Biochemist: What chemical problem does this site pose for a binder?

Structural biologist: It is a mixed surface. Greasy and aromatic side chains sit beside a helix end rich in lysines, with a few acids and some exposed backbone nearby. A binder has to bury apolar side chains, answer the positive charge and satisfy the polar groups around them, all at once.

Biochemist: The target is a lycopene cyclase domain-containing protein from Bacillaceae, possibly one domain of it, and the binder is a nanobody. Numbering is sequential along each chain.

Target: MTKHPRLLLWLILLVPWLSAPFLGKETVKRYGLASLFICLFIRLEGVLAEKRKWWWFYERLFPKANGETPLIWGQFLIGTIWILKFSYGNFIKYLLTNFVTDLFFIYPFSKFLKKHGIFSYVRLNEYQVYAVFFLKSLLIYGFQLAQETITKRKHID

Starting nanobody: QVQLQESGGGLVQPGGSLRLSCAASGRTISDANASWFRQAPGKEREFVAVALAHRNPKFYADSVQGRFTVSRDDAKNTVYLQMNSLKPEDTAVYYCAIDDLDDYYPFYQYWGQGTQVTVSA

Co-folded model of the target and the binder:
């Protein structure tokens, strides 16, 4: 158990933002909406997960904050933009990138959080957790693809 | 090696009570999440209850909330499931599962053999 679990939560929120200047303005402009979309989806998912006890966050940044808050607005927001920057346009590359990223979050990162008393899986098994992440990866790409298609259609018209 | 021995299952009438026990050996459960799952014939295994390590809380599936109580006795290295007001739909094989917080695998690592609970008139 860590002595400073809230420090870990602040680091989870803030450290990913240190990479934000390296994304570039055009990358944020192109992929920012898809990242925001999935973060809002994850926020709603978090409400359901807490009610249904899919997993549990023992520590929160603020008493009323969702336990996922630092992950949503740190790692997921910034990380989704990086994943799209790296892999959008090649669906196979995108799927492999997400698979590797999901394995990191599901196993070593989740173990780290669990050992430090921040988070545990409760109800879901590993296959169900992967299915939830896989669904989200499809929603992200679908959103970005639709945005790109609308932009092309608007330009043609 | 961690071994889990479930006991306490049996046949009971609707409205009756049973107490399931899951005795662990080979490792203490004080630093582990202990859970109960159940599987009815022809159905997928479903979550019943969990007693999380160190702190509260204890969580229950909606279908058993208010009727079942999970508890642990760390001195006896045993997890219990008190089942009250049993219904025919509670009929299933009940499994004990242990998630050791020091294990690198973040999901339940150890499972018992299961104990049958049958609720019928």
């Amino acid at each position: 158990m860590t002595k400073h679990p809230r420090l870990l939560l602040w680091l989870i929120l803030l450290v990913p933002w240190l990479s934000a200047p390296f994304l570039g303005k055009e990358t944020v402009k192109r992929y920012g909406l898809a990242s925001l979309f999935i973060c809002l989806f994850i926020r709603l998912e978090g409400v359901l997960a807490e009610k249904r006890k899919w997993w549990w966050f023992y520590e929160r940044l603020f008493p009323k904050a969702n336990g996922e808050t630092p992950l949503i607005w740190g790692q997921f927001l910034i990380g989704t933009i990086w994943i799209l920057k790296f892999s959008y346009g090649n669906f196979i590359k995108y799927l492999l990138t997400n698979f590797v990223t999901d394995l990191f979050f599901i196993y070593p990162f989740s173990k780290f959080l669990k050992k430090h008393g921040i988070f545990s899986y409760v109800r879901l098994n590993e296959y169900q957790v992967y299915a939830v992440f896989f669904l989200k990866s499809l929603l992200i790409y679908g959103f970005q693809l639709a945005q790109e298609t609308i932009t092309k259609r608007k330009h043609i018209d | 090696q961690v071994q889990l021995q479930e006991s306490g299952g049996g046949l009971v009438q609707p409205g009756g009570s049973l107490r399931l026990s899951c005795a662990a050996s080979g490792r203490t459960i004080s630093d582990a999440n202990a859970s109960w799952f159940r599987q009815a014939p022809g159905k997928e295994r479903e979550f019943v209850a969990v007693a999380l390590a160190h702190r509260n809380p204890k969580f229950y599936a909606d279908s058993v909330q208010g009727r079942f109580t999970v508890s642990r006795d760390d001195a006896k290295n045993t997890v219990y499931l008190q089942m009250n007001s049993l219904k025919p739909e509670d009929t299933a094989v009940y499994y004990c599962a242990i998630d050791d917080l020091d294990d690198y695998y973040p999901f339940y690592q150890y499972w018992g053999q299961g104990t049958q609970v049958t609720v019928s008139a």

Structural biologist: One caution: the structures and the verdicts here all come from computation, and no affinity has been measured.

Biochemist: Then start with CDR3. True or false: Y105→H + F107→M strengthens binding to the target.

Structural biologist: False; binding is predicted to get much weaker, so the start remains the best design so far. In it, the binder's Y105 packs on the target's Y107 and E126 and hydrogen-bonds to E126. The binder's F107 is buried among I106, Y107, Y121, N125, E126 and V129 of the target. With both changed, the model finds no placement it trusts. Losing two aromatic rings from this greasy patch may be the reason, though the pair can't be separated.

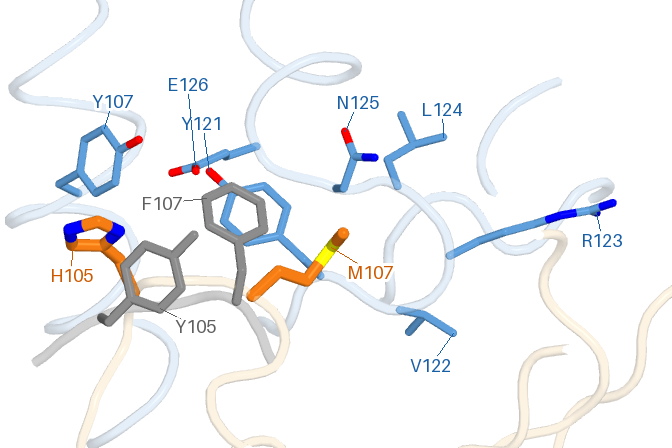
Close-up of Y105→H and F107→M, laid onto the earlier design's pose, with target residues including Y107, Y121 and E126; old side chains are gray, new ones orange and the target's blue. Here and below, any dashes link polar atoms that lie close in one sampled model; a bond that most other predictions lack is treated as absent in the text.

Biochemist: Does P106→H + Q109→Y, also in CDR3, bring about stronger binding than that of the best design so far?

Structural biologist: No, binding is expected to weaken badly, and neither mutation is kept. P106 packs on the target's Y107 and Y121, while Q109 makes only slight contact with K114. The variant has no reliable pose, so its new contacts can't be read. Putting a polar, bulkier histidine where proline meets two tyrosines is a plausible cause, but Q109→Y may share the blame.

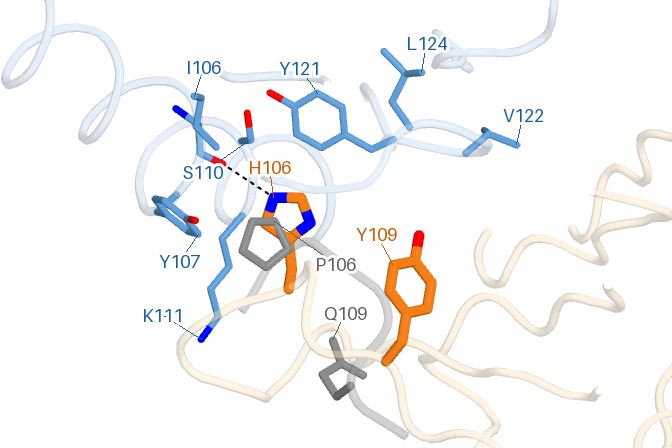
Close-up of P106→H and Q109→Y, with target residues including Y107, K114 and Y121.

Biochemist: Would you kindly tell me whether P57→I in CDR2 + Y104→S in CDR3 is a gain or a loss for binding, in your view?

Structural biologist: Seemingly a gain; the computed ranking improves, and I57 and S104 are carried forward. P57 only grazes the target's W56, whereas I57 packs on Y58. At 104, the smaller serine still packs on K111, as the tyrosine did. The side chain of R55 also gains a hydrogen bond to the backbone of Y58. The extra apolar contact from isoleucine probably helps, but the two mutations come together.

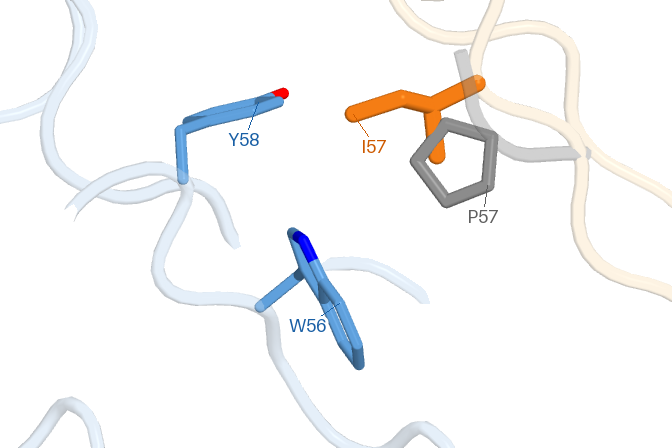
Close-up of P57→I, with the target's W56 and Y58.

Biochemist: True or false: L101→F + Y105→D + F107→L + Y108→L, all in CDR3, strengthens binding to the target.

Structural biologist: False; the prediction is weaker binding, and all four are dropped. F101 still packs on K114, as L101 did. But D105 has no steady contact, and L107 only brushes E126, where F107 had a whole pocket. L108 gives up the side-chain hydrogen bond from Y108 to the backbone of V122. New hydrogen bonds from N33 and H54 don't rescue the design. An acid at 105 probably sits poorly near the target's E126, since like charges repel.

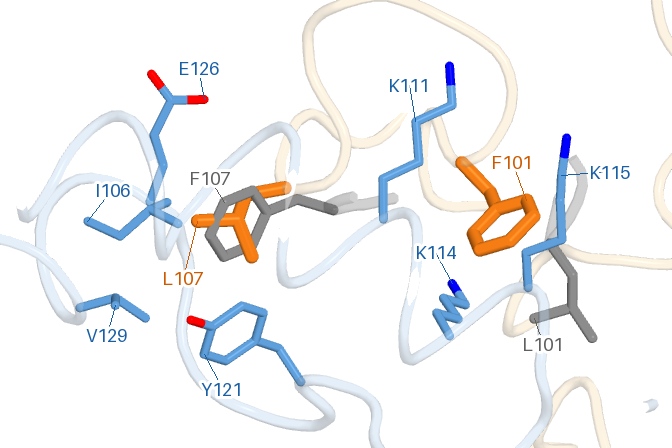
Close-up of L101→F and F107→L, with target residues including I106, K114, Y121 and E126.

Biochemist: Does L52→F + F59→L, both in CDR2, bring about stronger binding than that of the best design so far?

Structural biologist: Yes, stronger binding is predicted, and F52 and L59 join the best design. L52 packs on the target's W56 and Y58; F52 keeps both and adds V122. L59 holds the same K53 and W56 contacts that F59 had. Around them, V50 loses V122 and S104 loses K111, while F47 gains K53 and H54 hydrogen-bonds to the backbone of K114. The larger aromatic ring at 52 likely covers more apolar surface, though the pair is untested separately.

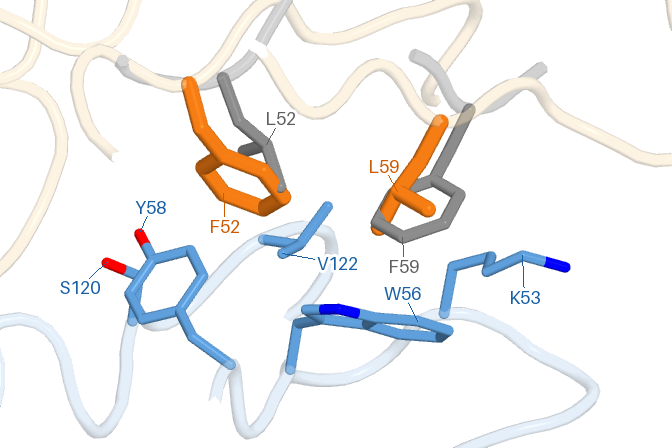
Close-up of L52→F and F59→L, with the target's K53, W56, Y58, S120 and V122.

Biochemist: Back to CDR3. Would you say L101→W + F107→Y is a gain or a loss for binding?

Structural biologist: Seemingly a loss, and a large one by prediction; neither is kept. L101 packs on K114, and F107 fills the pocket formed by I106, Y121, N125, E126 and V129. The variant's pose isn't trustworthy. Tyrosine keeps the ring but adds a polar hydroxyl, which may be unwelcome among those apolar neighbours. The bulkier W101 could equally be at fault.

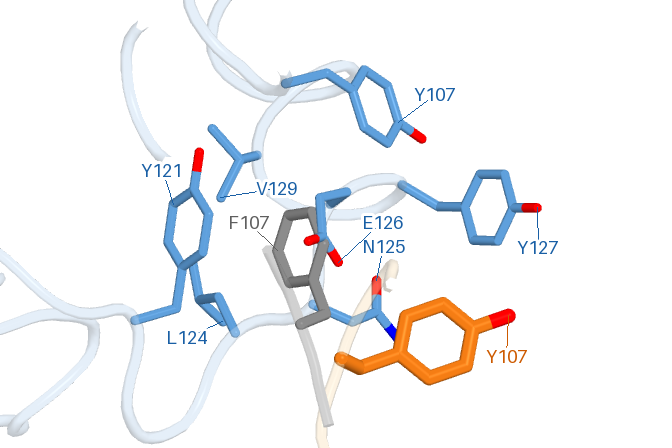
Close-up of F107→Y, with target residues including Y121, N125, E126 and V129.

Biochemist: True or false: L59→T in CDR2 + F107→Q in CDR3 strengthens binding to the target.

Structural biologist: False; predicted binding is far weaker, and the best design keeps L59 and F107. L59 packs on the target's K53 and W56, and F107 on its usual pocket. Here, again, the model can't settle on a position for the nanobody. Both mutations swap an apolar side chain for a polar one at a greasy contact, which is a likely reason for the failure.

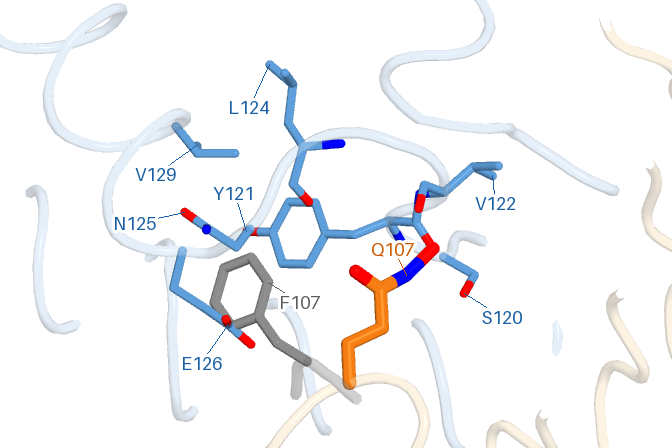
Close-up of F107→Q, with target residues including Y121, N125, E126 and V129.

Biochemist: Does N33→H in CDR1 + L101→Y + P106→I + F107→T in CDR3 bring about stronger binding than that of the best design so far?

Structural biologist: No, binding is predicted to weaken greatly, and all four are discarded. They replace N33, which hydrogen-bonds to the target's S120, L101 on K114, P106 on Y107 and Y121, and F107 in its pocket. No dependable pose emerges. Small, polar T107 probably can't fill the space of a phenylalanine, but four mutations at once leave the blame shared.

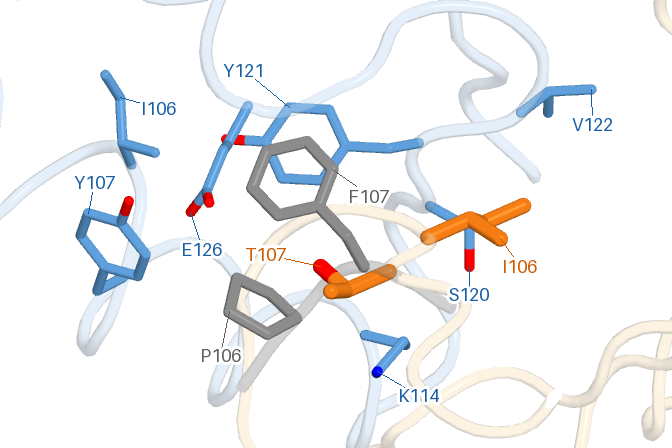
Close-up of P106→I and F107→T, laid onto the earlier design's pose, with target residues including Y107, S120, Y121 and E126.

Biochemist: Would F52→W in CDR2 + P106→V in CDR3 be a gain or a loss, in your view?

Structural biologist: Seemingly a loss, again a large one in the predictions, so F52 and P106 stay. F52 packs on W56, Y58 and V122 of the target; P106 packs on Y107 and Y121. The variant gives no pose worth reading. Tryptophan may simply be too large for the space that phenylalanine occupies, though P106→V could matter as much.

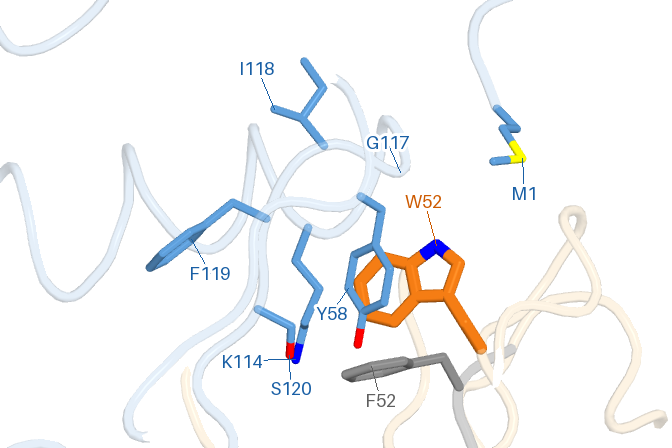
Close-up of F52→W, with target residues including Y58, K114, G117 and S120.

Biochemist: True or false: D31→N + A34→M in CDR1 and A53→V + R55→Y in CDR2 strengthens binding to the target.

Structural biologist: True, binding is predicted to improve, and all four are carried forward. Only position 55 touches the target steadily, before or after. R55 packs on Y58, forms a salt bridge with E59 and hydrogen-bonds to the backbone of G117. Y55 keeps the packing on Y58 and hydrogen-bonds to E59. In CDR3, a backbone hydrogen bond to K114 passes from D100 to P106. These contacts don't explain the gain, and nothing isolates which mutation brings it.

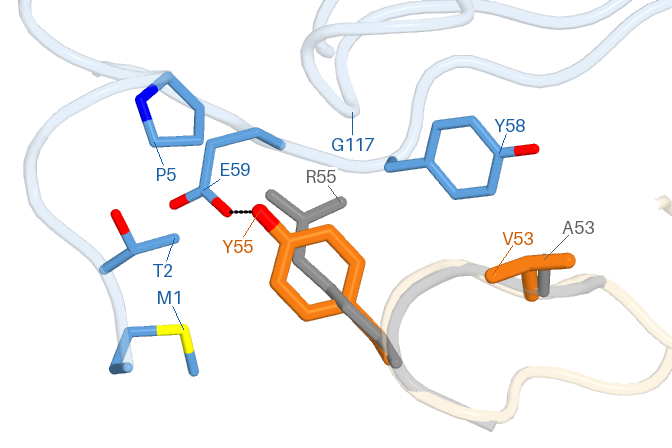
Close-up of A53→V and R55→Y, with target residues including Y58, E59 and G117.

Biochemist: Does Y105→L + P106→L in CDR3 bring about stronger binding than that of the best design so far?

Structural biologist: No, binding is expected to be far weaker, and both are rejected. Y105 loses its hydrogen bond to E126, and L105 merely grazes Y107 and K111. L106 touches Y107, K114 and E126 only lightly, without the firm packing or backbone hydrogen bond of P106. N33 also loses S120. Leucine is greasy enough, but it can't replace tyrosine's polar hydroxyl, which is probably part of the cost.

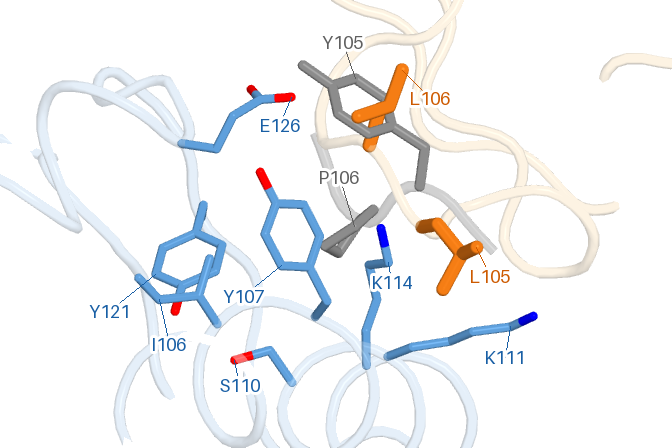
Close-up of Y105→L and P106→L, with target residues including Y107, K114, Y121 and E126.

Biochemist: Would Y55→R in CDR2 + Y108→K in CDR3 be a gain or a loss for binding?

Structural biologist: Seemingly a loss; the prediction is plainly worse, and Y55 and Y108 remain. R55 regains the salt bridge with E59 and hydrogen-bonds to the backbone of Y58, but no longer packs on Y58. K108 hydrogen-bonds to the backbone of Y121 and V122, where Y108 reached only V122. N33 loses its hydrogen bond to S120. Extra positive charge near a lysine-rich surface may hurt, but the contacts alone don't settle it.

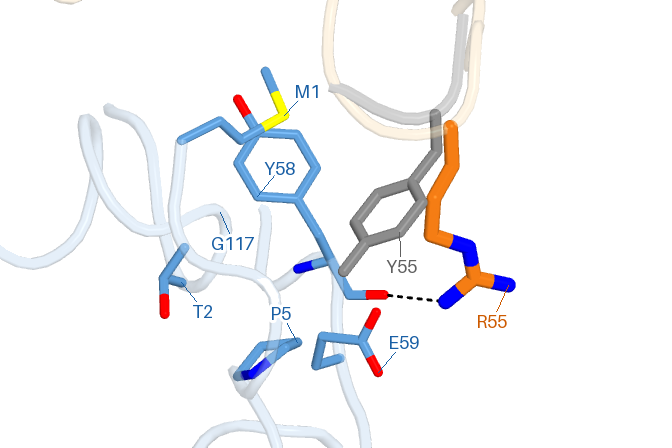
Close-up of Y55→R, with target residues including Y58, E59 and G117.

Biochemist: True or false: N33→K in CDR1 + Y55→T + L59→N in CDR2 + Y108→D in CDR3 strengthens binding to the target.

Structural biologist: False; binding is predicted to become much weaker, and none is kept. The mutations remove N33's partner role with S120, Y55's contacts with Y58 and E59, L59's packing on K53 and W56, and Y108's bond to the backbone of V122. The model offers no convincing pose in return. Polar N59 is probably a poor match for the face of W56, but the four can't be told apart.

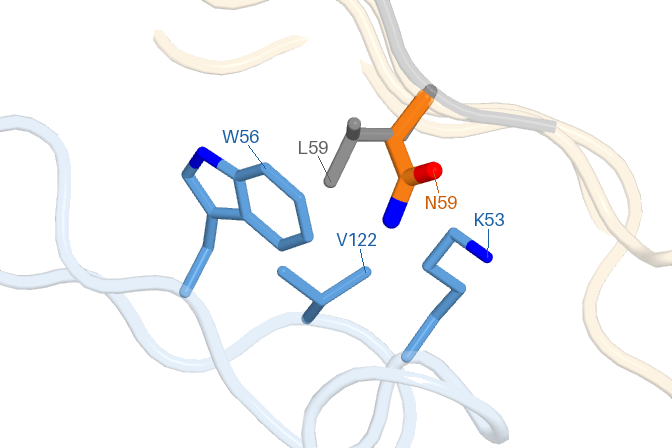
Close-up of L59→N, laid onto the earlier design's pose, with the target's K53, W56 and V122.

Biochemist: Does Y55→L in CDR2 + D99→Y + L101→G + F107→M in CDR3 bring about stronger binding than that of the best design so far?

Structural biologist: No, the predicted binding is far weaker, and the best design is unchanged. D99 packs on the target's K114 and forms a salt bridge with it; L101 packs on the same lysine. Y55 and F107 hold their contacts with Y58 and E59 and with the CDR3 pocket. The variant's placement is unreliable. Losing the negative charge opposite K114 is a likely contributor, among four candidates.

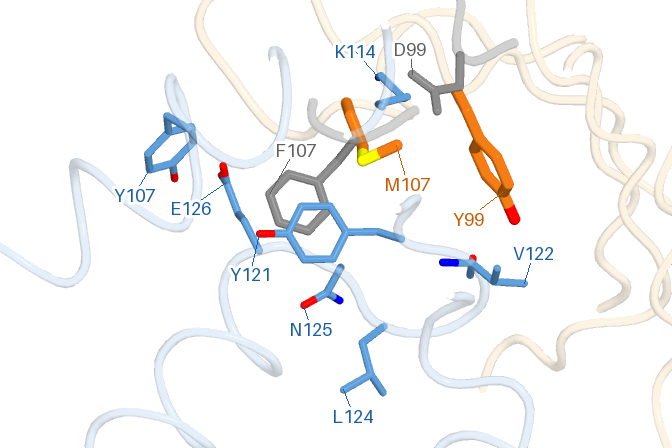
Close-up of D99→Y and F107→M, laid onto the earlier design's pose, with target residues including K114, Y121 and E126.

Biochemist: Would Y55→R in CDR2 + F107→W in CDR3 be a gain or a loss, in your view?

Structural biologist: Seemingly a loss; binding is predicted to be weaker, and neither is adopted. W107 keeps every pocket contact of F107, adds Y107 and hydrogen-bonds to the backbone of L124. R55 has its salt bridge with E59 but no packing on Y58. Elsewhere, F47 loses K53, Y105 loses Y107, and Y108 loses the backbone of V122. Perhaps the larger tryptophan displaces its neighbours, but local contacts at 107 don't explain the result.

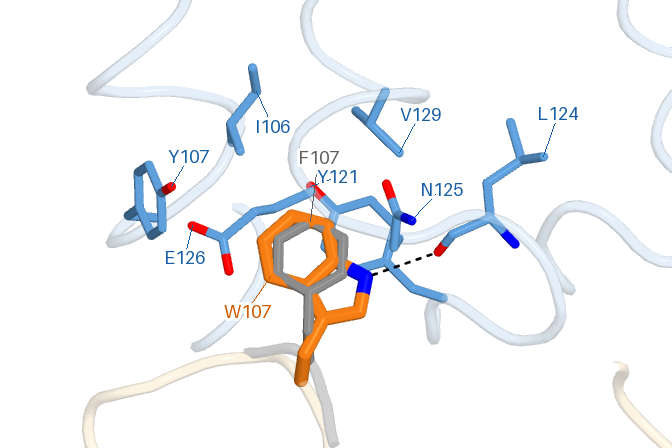
Close-up of F107→W, with target residues including Y107, Y121, N125, E126 and V129.

Biochemist: Which design ends up best overall?

Structural biologist: The one carrying D31→N, A34→M, L52→F, A53→V, R55→Y, P57→I, F59→L and Y104→S. It is predicted to be far better than the start, with a confidently modelled interface.

Final nanobody: QVQLQESGGGLVQPGGSLRLSCAASGRTISNANMSWFRQAPGKEREFVAVAFVHYNIKLYADSVQGRFTVSRDDAKNTVYLQMNSLKPEDTAVYYCAIDDLDDSYPFYQYWGQGTQVTVSA

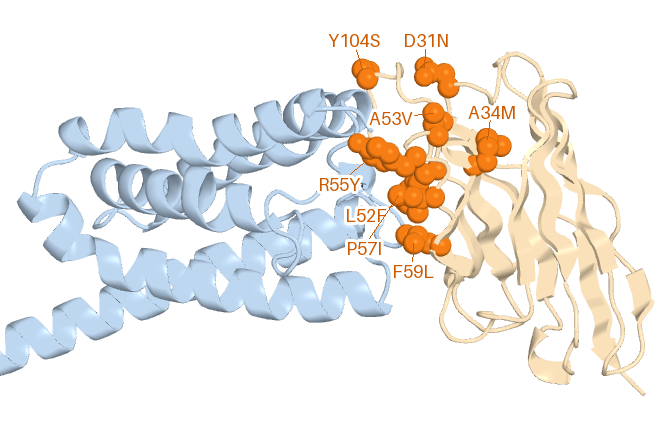
The whole final complex, with the target pale blue, the binder pale orange and the side chains that differ from the start shown as orange spheres.

Biochemist: So what does this target want from a binder?

Structural biologist: The predictions favor an aromatic anchor in CDR3. F107 sits among I106, Y121, N125, E126 and V129, and every design that replaces it, with M, L, Y, Q, T or W, ranks lower, though always alongside other mutations. Beside it, Y105 offers a ring plus a hydrogen bond to E126; H, D and L all appear in losing designs. P106 is best left as proline, since H, I, V and L fare no better.

In CDR2, they favor phenylalanine at 52, against W56, Y58 and V122, and an apolar side chain at 59, against K53 and W56. Avoid tryptophan at 52 and small polar residues at 59. Y55 is the better-supported choice beside Y58 and E59, but its own share is unproven.

Biochemist: And the polar positions?

Structural biologist: Keep acids facing the lysines: D99 pairs with K114 and D102 with K115. Keep N33 for S120 and Y108 for the backbone of V122, as their replacements appear only in losing designs. L101, on K114, looks the same. Since mutations nearly always came in groups, treat these as computed preferences to test one at a time.